Client: The target is a DUF7674 domain-containing protein from unclassified Bacteroidota.

Target sequence: METRIHKALYQWFPDAFSDDKKSVIESDYITLRRLAKYEIKLINGNCENKTEPFKIINLLYSEGSLYEKNTIENEFLKVIASEEKSMTLQEHLNLMPEALRSIYLKVILQN

Starting binder: MDKEEFYEYLLDKLEKLYAIGEMMKNGHPFKSEENKKEYKKTFKETKKFVKEHENDFSEEDLKELKELIKKID

Here is the predicted structure of the unmutated complex.
């Protein structure tokens, strides 16, 4: 059965998933990690839509279950944080909705 | 993790701590009491790791880590 996370991400970001095996419904873990890699590409390419994944993730997180919140932190935010540098931190925080910034900072500090 | 990877990890962590500290001094809207507590805890733990492993670093590498710790304090 398709989860709320999977449904939202495939609906809003079909380009992030356009090259995969369409007969297989991937887990929330894989789907979120793939979106994180897509977001990194949008940032590195300075694409106009680079803020959109953060907006959708913030919506999913804000009303999310404990499972959904933890999965977003560990599979999406942590992947982005793994590429974070001190010199880019403020720029990348500015791409995020304010509520998500606090969560991202927690992820940075804990990892 | 070899010694070079460990040094780079600690250096990266300290540089992020410095950047976060500067943002909080300037009233950045993401600061919260929870984040302040986590920041202090992380800095304390990172200082402890540098101290416990000081003999694992070259004199030059250790000097750089200590200078960054001083900037954060």
């Amino acid at each position: 059965m398709e989860t709320r996370i999977h449904k939202a991400l495939y609906q809003w970001f079909p380009d992030a998933f356009s090259d995969d095996k369409k007969s297989v419904i991937e887990s929330d873990y894989i789907t979120l990690r793939r979106l994180a890699k897509y977001e990194i590409k949008l940032i590195n390419g300075n694409c106009e839509n680079k803020t959109e994944p953060f907006k959708i993730i913030n919506l999913l997180y804000s009303e999310g279950s404990l499972y959904e919140k933890n999965t977003i932190e560990n599979e999406f935010l942590k992947v982005i944080a793994s590429e974070e540098k001190s010199m880019t931190l403020q720029e990348h925080l500015n791409l995020m909705p304010e509520a998500l910034r606090s969560i991202y900072l927690k992820v940075i500090l804990q990892n | 993790m070899d010694k070079e990877e460990f040094y780079e990890y600690l250096l990266d962590k300290l540089e992020k701590l410095y950047a976060i500290g500067e943002m909080m001094k300037n009233g950045h809207p993401f600061k919260s009491e929870e984040n302040k507590k986590e920041y202090k805890k992380t800095f304390k733990e990172t200082k402890k790791f540098v101290k416990e492993h000081e003999n694992d670093f070259s004199e030059e590498d250790l000097k750089e880590l200590k200078e960054l710790i001083k900037k954060i304090d």

Consultant: Every structure and binding effect discussed here is predicted, not measured.

Client: With the starting binder as the template, what verdict would you give K13I?

Consultant: Very unfavourable; predicted binding drops sharply. K13, in the binder's first helix, hydrogen-bonds to the backbone of target L109 and N111. Isoleucine's side chain cannot do that, which may be why no reliable binding arrangement emerges.

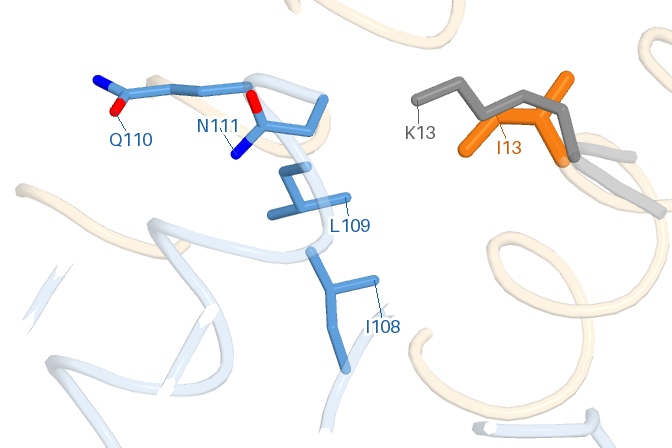
K13I beside target L109 and N111, with the old side chain gray, the new one orange and target residues blue. Only one of the repeated predictions is pictured each time, with dashes for its possible hydrogen bonds; the discussion ignores those that don't recur across predictions.

Client: Would you expect K16R to destabilise the complex?

Consultant: Yes, severely, in the prediction. K16, a turn along, hydrogen-bonds to the target's E84 backbone and rests against E84, K85 and S86. Arginine keeps the charge, but its broader tip may not fit; its placement is too uncertain to tell.

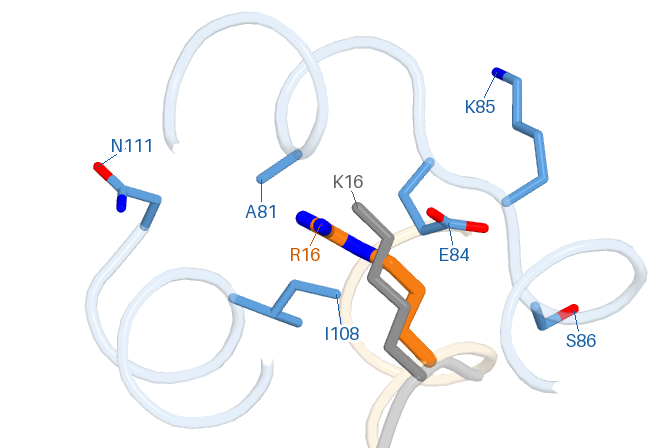
K16R near target E84, K85 and S86.

Client: How do H28I, N35L and T42A together affect recognition of the target?

Consultant: Predicted recognition improves, so this becomes the template. In the second helix, L35 trades asparagine's hydrogen bond to the target's S102 backbone for packing against S102, L105 and K106. A42 gives up a hydrogen bond to target L109 but still lies against it, while loop residue 28 remains peripheral. Binder D12 also gains a salt bridge to target K85. More nonpolar packing may help, but no single change can take the credit.

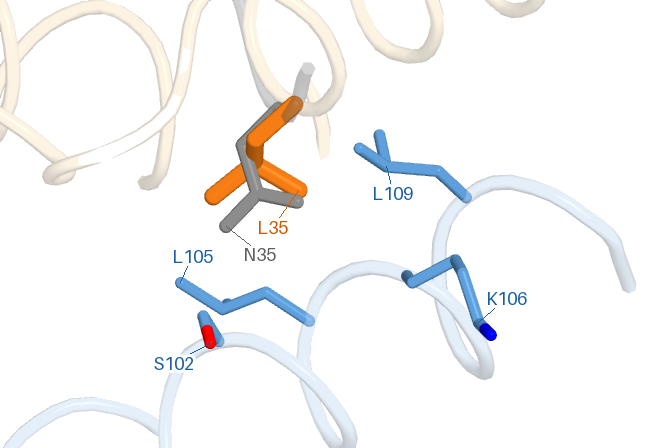
N35L with target S102, L105 and K106.

Client: What is your verdict on Y39V?

Consultant: Strongly unfavourable for predicted binding. Both side chains touch target L109 from the second helix, but binder L35 loses contact with target S102 and K106, and the D12 salt bridge disappears. Short, branched valine may support this helix less well than a ring.

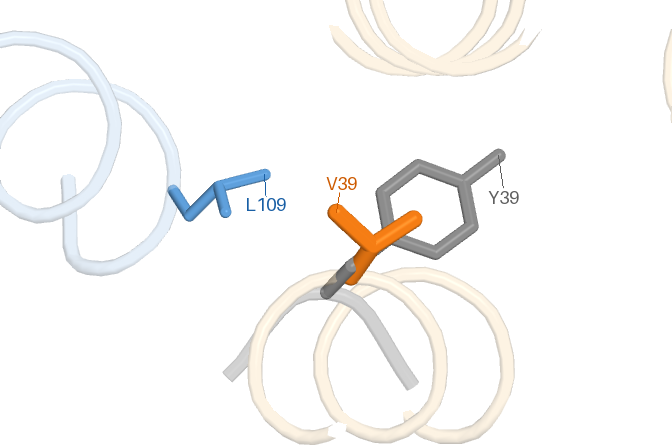
Y39V beside target L109.

Client: Would A19L destabilise the complex?

Consultant: No, stability likely stays the same, and the template stands. Leucine in the first helix meets only target S86, as alanine does. Binder D12 trades its salt bridge for hydrogen bonds to S86, and I20 leaves target L89, with no apparent net benefit.

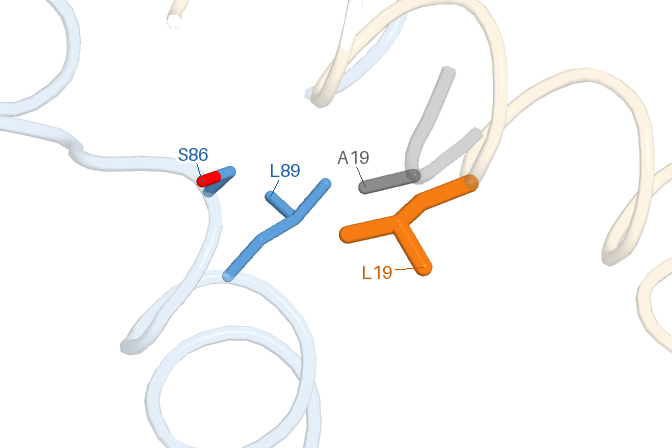
A19L near target S86 and L89.

Client: Could you help me understand what L17I does to recognition?

Consultant: It improves in the prediction, and I17 joins the template. Either residue only grazes target L109, so direct contact doesn't explain the gain. The first helix may settle differently: binder K13 now packs against target N111 instead of hydrogen-bonding to it, and binder E38 reaches target K106.

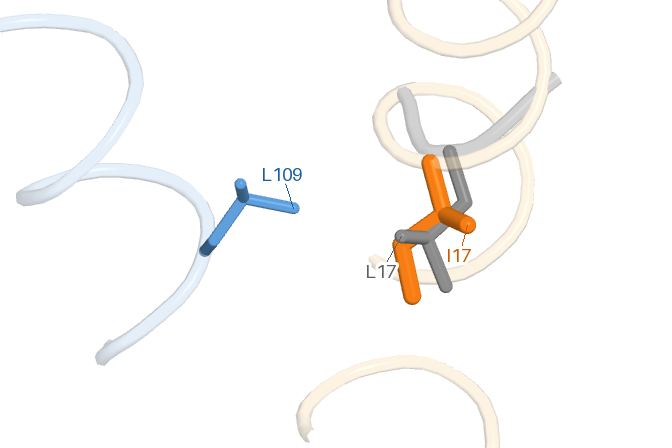
L17I near target L109.

Client: How would you judge K16G?

Consultant: Unfavourable; modelled binding falls steeply. In this template K16 lies against target E84 and I108. Glycine hardly reaches I108, and the D12 salt bridge goes. Glycine also tends to loosen helices. Taken with K16R, this suggests lysine's particular length and shape matter.

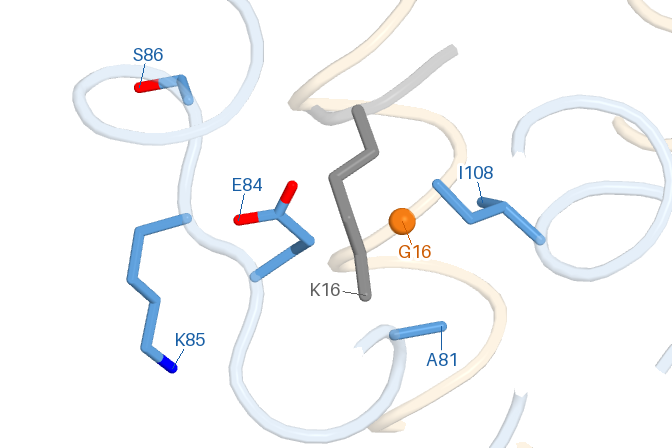
K16G with target E84 and I108.

Client: Would you expect A42M to weaken the complex?

Consultant: Yes, it is predicted to be much less stable. Methionine still touches target L109, but binder K13 loses its hydrogen bond and packing there, and D12 its salt bridge. The longer side chain probably crowds K13 away.

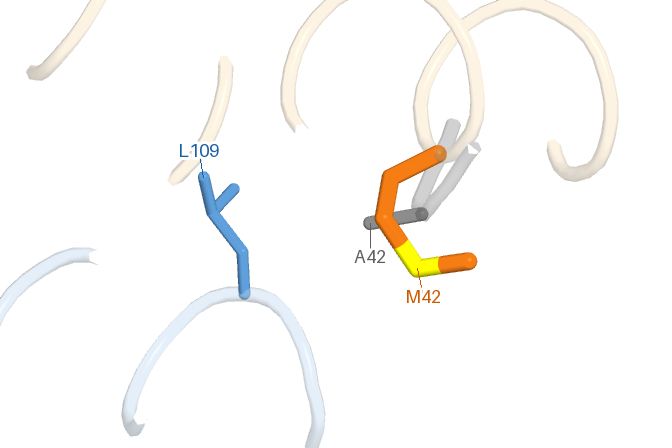
A42M beside target L109.

Client: What happens to recognition with I20L, M23T and A42W?

Consultant: Predicted recognition suffers badly, with no dependable binding arrangement. In the template's first helix, I20 covers target L89, L105 and L109, and M23 covers L89, Q90 and L93. Reshaping both could spoil this largely hydrophobic fit, and tryptophan could crowd L109, but their effects cannot be separated.

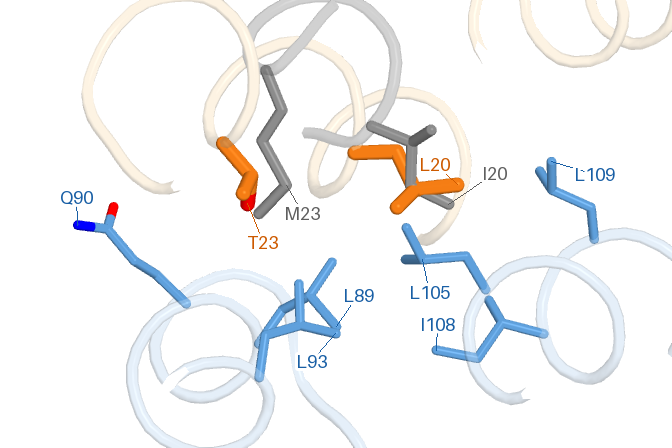
I20L and M23T among target L89, Q90, L93, L105 and L109.

Client: What verdict does Y39H get?

Consultant: Neutral; predicted binding is flat, so the template keeps tyrosine. Histidine packs against target L109 too, leaving other contacts intact. Given the result with valine, a flat ring seems to matter more than tyrosine's hydroxyl.

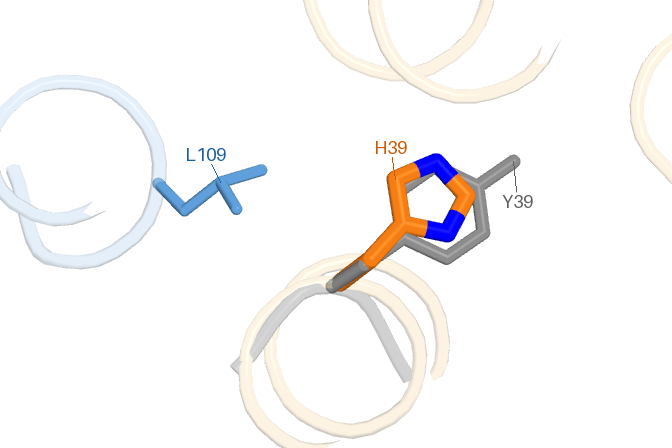
Y39H beside target L109.

Client: Would I20V, F30M and E38F destabilise the complex?

Consultant: Yes, it is likely destabilised. The shorter V20 keeps target L109 but loses L89 and L105. Loop residue 30 moves from target L105 to S102, and F38, in the second helix, cannot make glutamate's hydrogen bond to target Q110. Any of these losses could contribute.

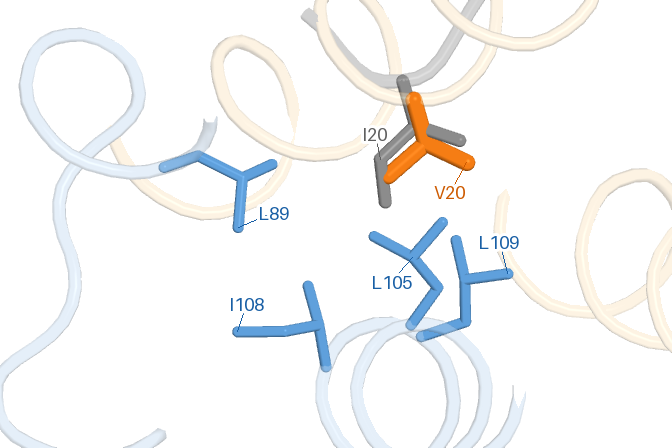
I20V with target L89, L105 and L109.

Client: How is recognition affected by M23I, E34S and D61N?

Consultant: It looks essentially the same in the prediction, so none is kept. I23 holds target L89 and L93 but loses Q90. In the second helix, S34 gains a hydrogen bond to target K106, while E38 loses its bond to target Q110, so the effects may cancel. Position 61, in the third helix, makes no lasting contact either way.

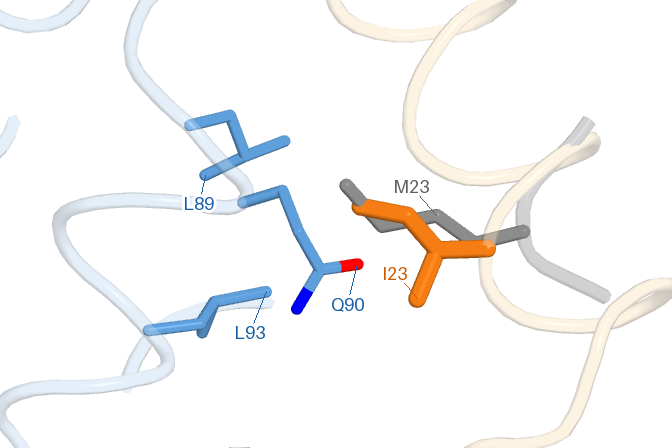
M23I with target L89, Q90 and L93.

Client: And your verdict on E15Q?

Consultant: Neutral for predicted binding, and the template is unchanged. Glutamate and glutamine both just brush target S86 from the first helix, so the charge appears unimportant here.

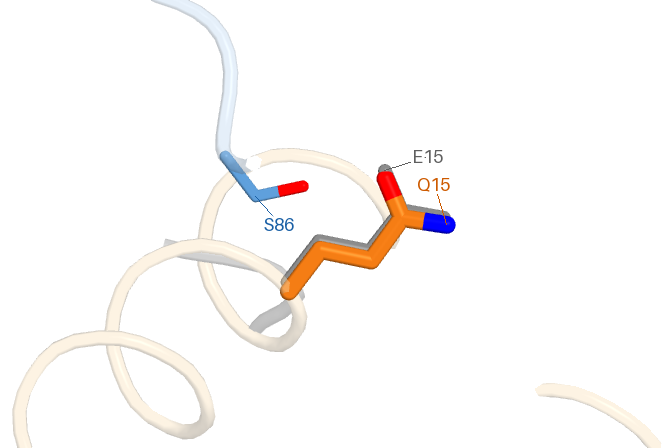
E15Q near target S86.

Client: Do you expect P29V to destabilise the complex?

Consultant: No, it is likely stabilised, and V29 enters the template. Proline in the binder's loop scarcely touches target E98, whereas valine packs against target L105. Binder F30 gives up L105 and L35 leaves target K106, but I28 settles against target Q90. Removing proline's constraint may let the loop fit this hydrophobic surface better.

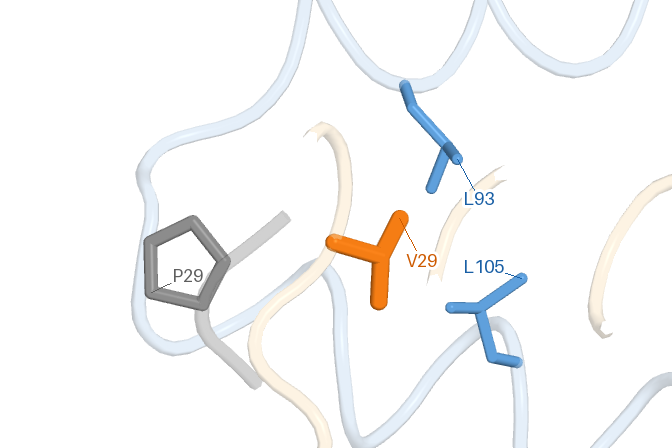
P29V near target L93 and L105, with the old binder laid onto the new pose.

Client: What do K13F, E38G and A42N do to recognition?

Consultant: It is predicted to suffer greatly. F13 loses lysine's hydrogen bond to the target's L109 backbone, and G38 abandons target K106 and Q110. N42 does hydrogen-bond to L109, but the design still loses much of its packing around the target's C-terminus, a plausible shared cause.

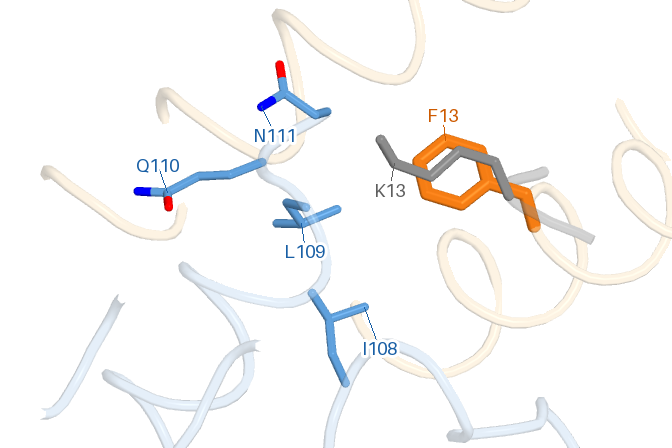
K13F near target I108, L109 and N111.

Client: How would you rate K13Q, A19N and I28F?

Consultant: Unfavourable; computed binding goes down. F28 extends the loop's contact from target Q90 to L93, N94 and R101, while N19 stays marginal. However, Q13 loses the hydrogen bond to target L109, and binder E38 its bond to target Q110. Those losses may outweigh the extra packing, though phenylalanine's own effect is unknown.

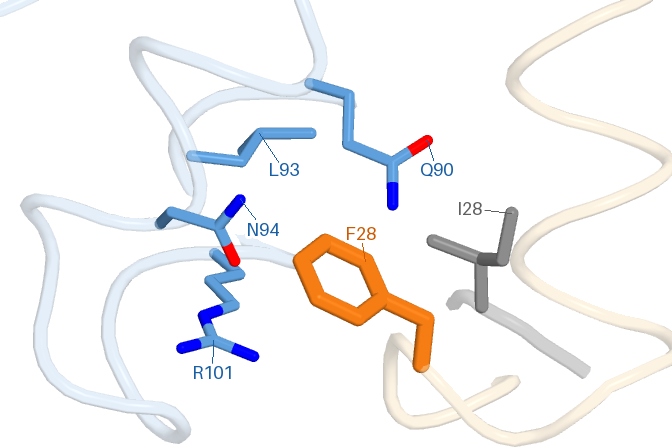
I28F with target Q90, L93, N94 and R101.

Client: Would K13R make the complex less stable?

Consultant: Yes, that is the prediction. Arginine keeps the hydrogen bond to target L109 and adds one to the I108 backbone, but no longer packs against L109. Charge and hydrogen bonding seem insufficient without lysine's slimmer fit.

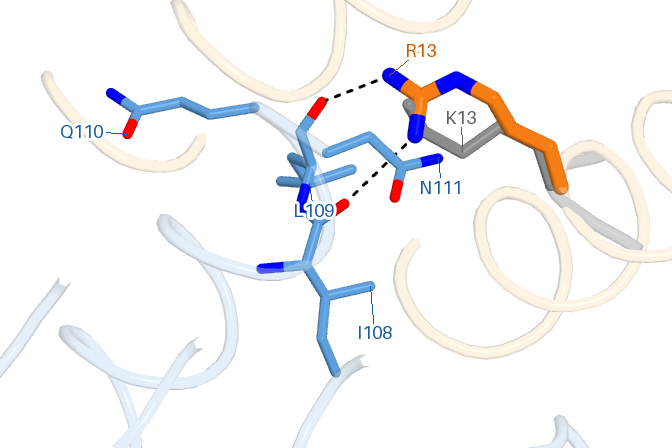
K13R with target I108, L109 and N111.

Client: How does A42K affect recognition?

Consultant: Modelled recognition suffers heavily. Like methionine, lysine touches target L109 while binder K13 loses its hold there and D12 its salt bridge. Since a nonpolar and a charged chain behave alike, size is the likelier problem.

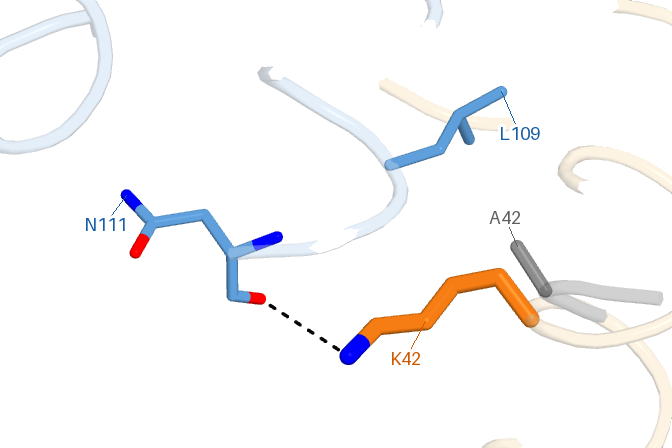
A42K near target L109 and N111.

Client: What verdict would you give D12Y, K13Y and A19V?

Consultant: Very unfavourable; predicted binding falls far, and no trustworthy pose emerges. The tyrosines remove the charge that pairs D12 with target K85 and the lysine that reaches target L109. Position 19 has little contact to lose, but individual effects remain unresolved.

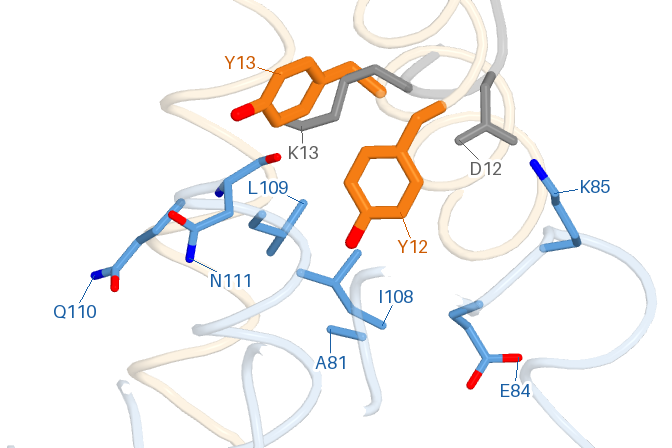
D12Y and K13Y near target K85, L109 and N111, with the variant laid onto the earlier design's pose.

Client: Which design is best overall?

Consultant: The template carrying L17I, H28I, P29V, N35L and T42A. It is predicted to bind far better than the starting binder, with a confidently modelled interface.

Final sequence: MDKEEFYEYLLDKLEKIYAIGEMMKNGIVFKSEELKKEYKKAFKETKKFVKEHENDFSEEDLKELKELIKKID

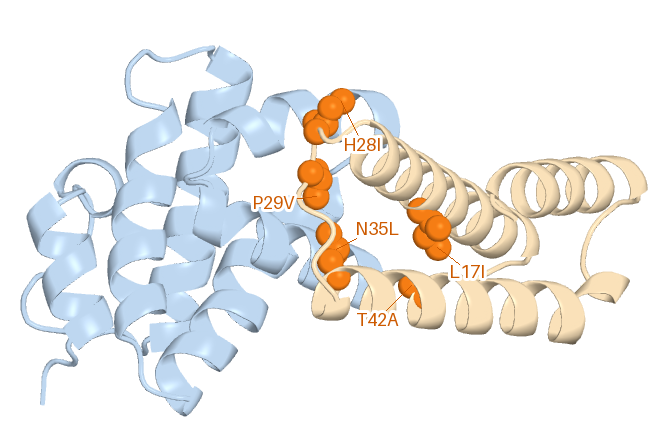
The final complex, with the target pale blue, the binder pale orange and side chains that differ from the start as orange spheres.

Client: What does this target want from a binder?

Consultant: The predictions favour nonpolar cover over target L89, L93, L105 and L109, supplied by binder I20, M23, V29 and L35, with I28 against target Q90. They favour a ring at binder position 39, a small residue at 42, and isoleucine over leucine at 17.

Around that patch, they favour lysines at 13 and 16, which hydrogen-bond to the target backbone at L109 and E84. Binder Y9, D12 and E38 add polar contacts with target N111, K85 and Q110 respectively, though their individual value is untested. Positions 15 and 19 look more forgiving.

The predictions argue against replacing either lysine, even with arginine, putting valine at 39, or lengthening 42, where extra bulk appears to displace K13.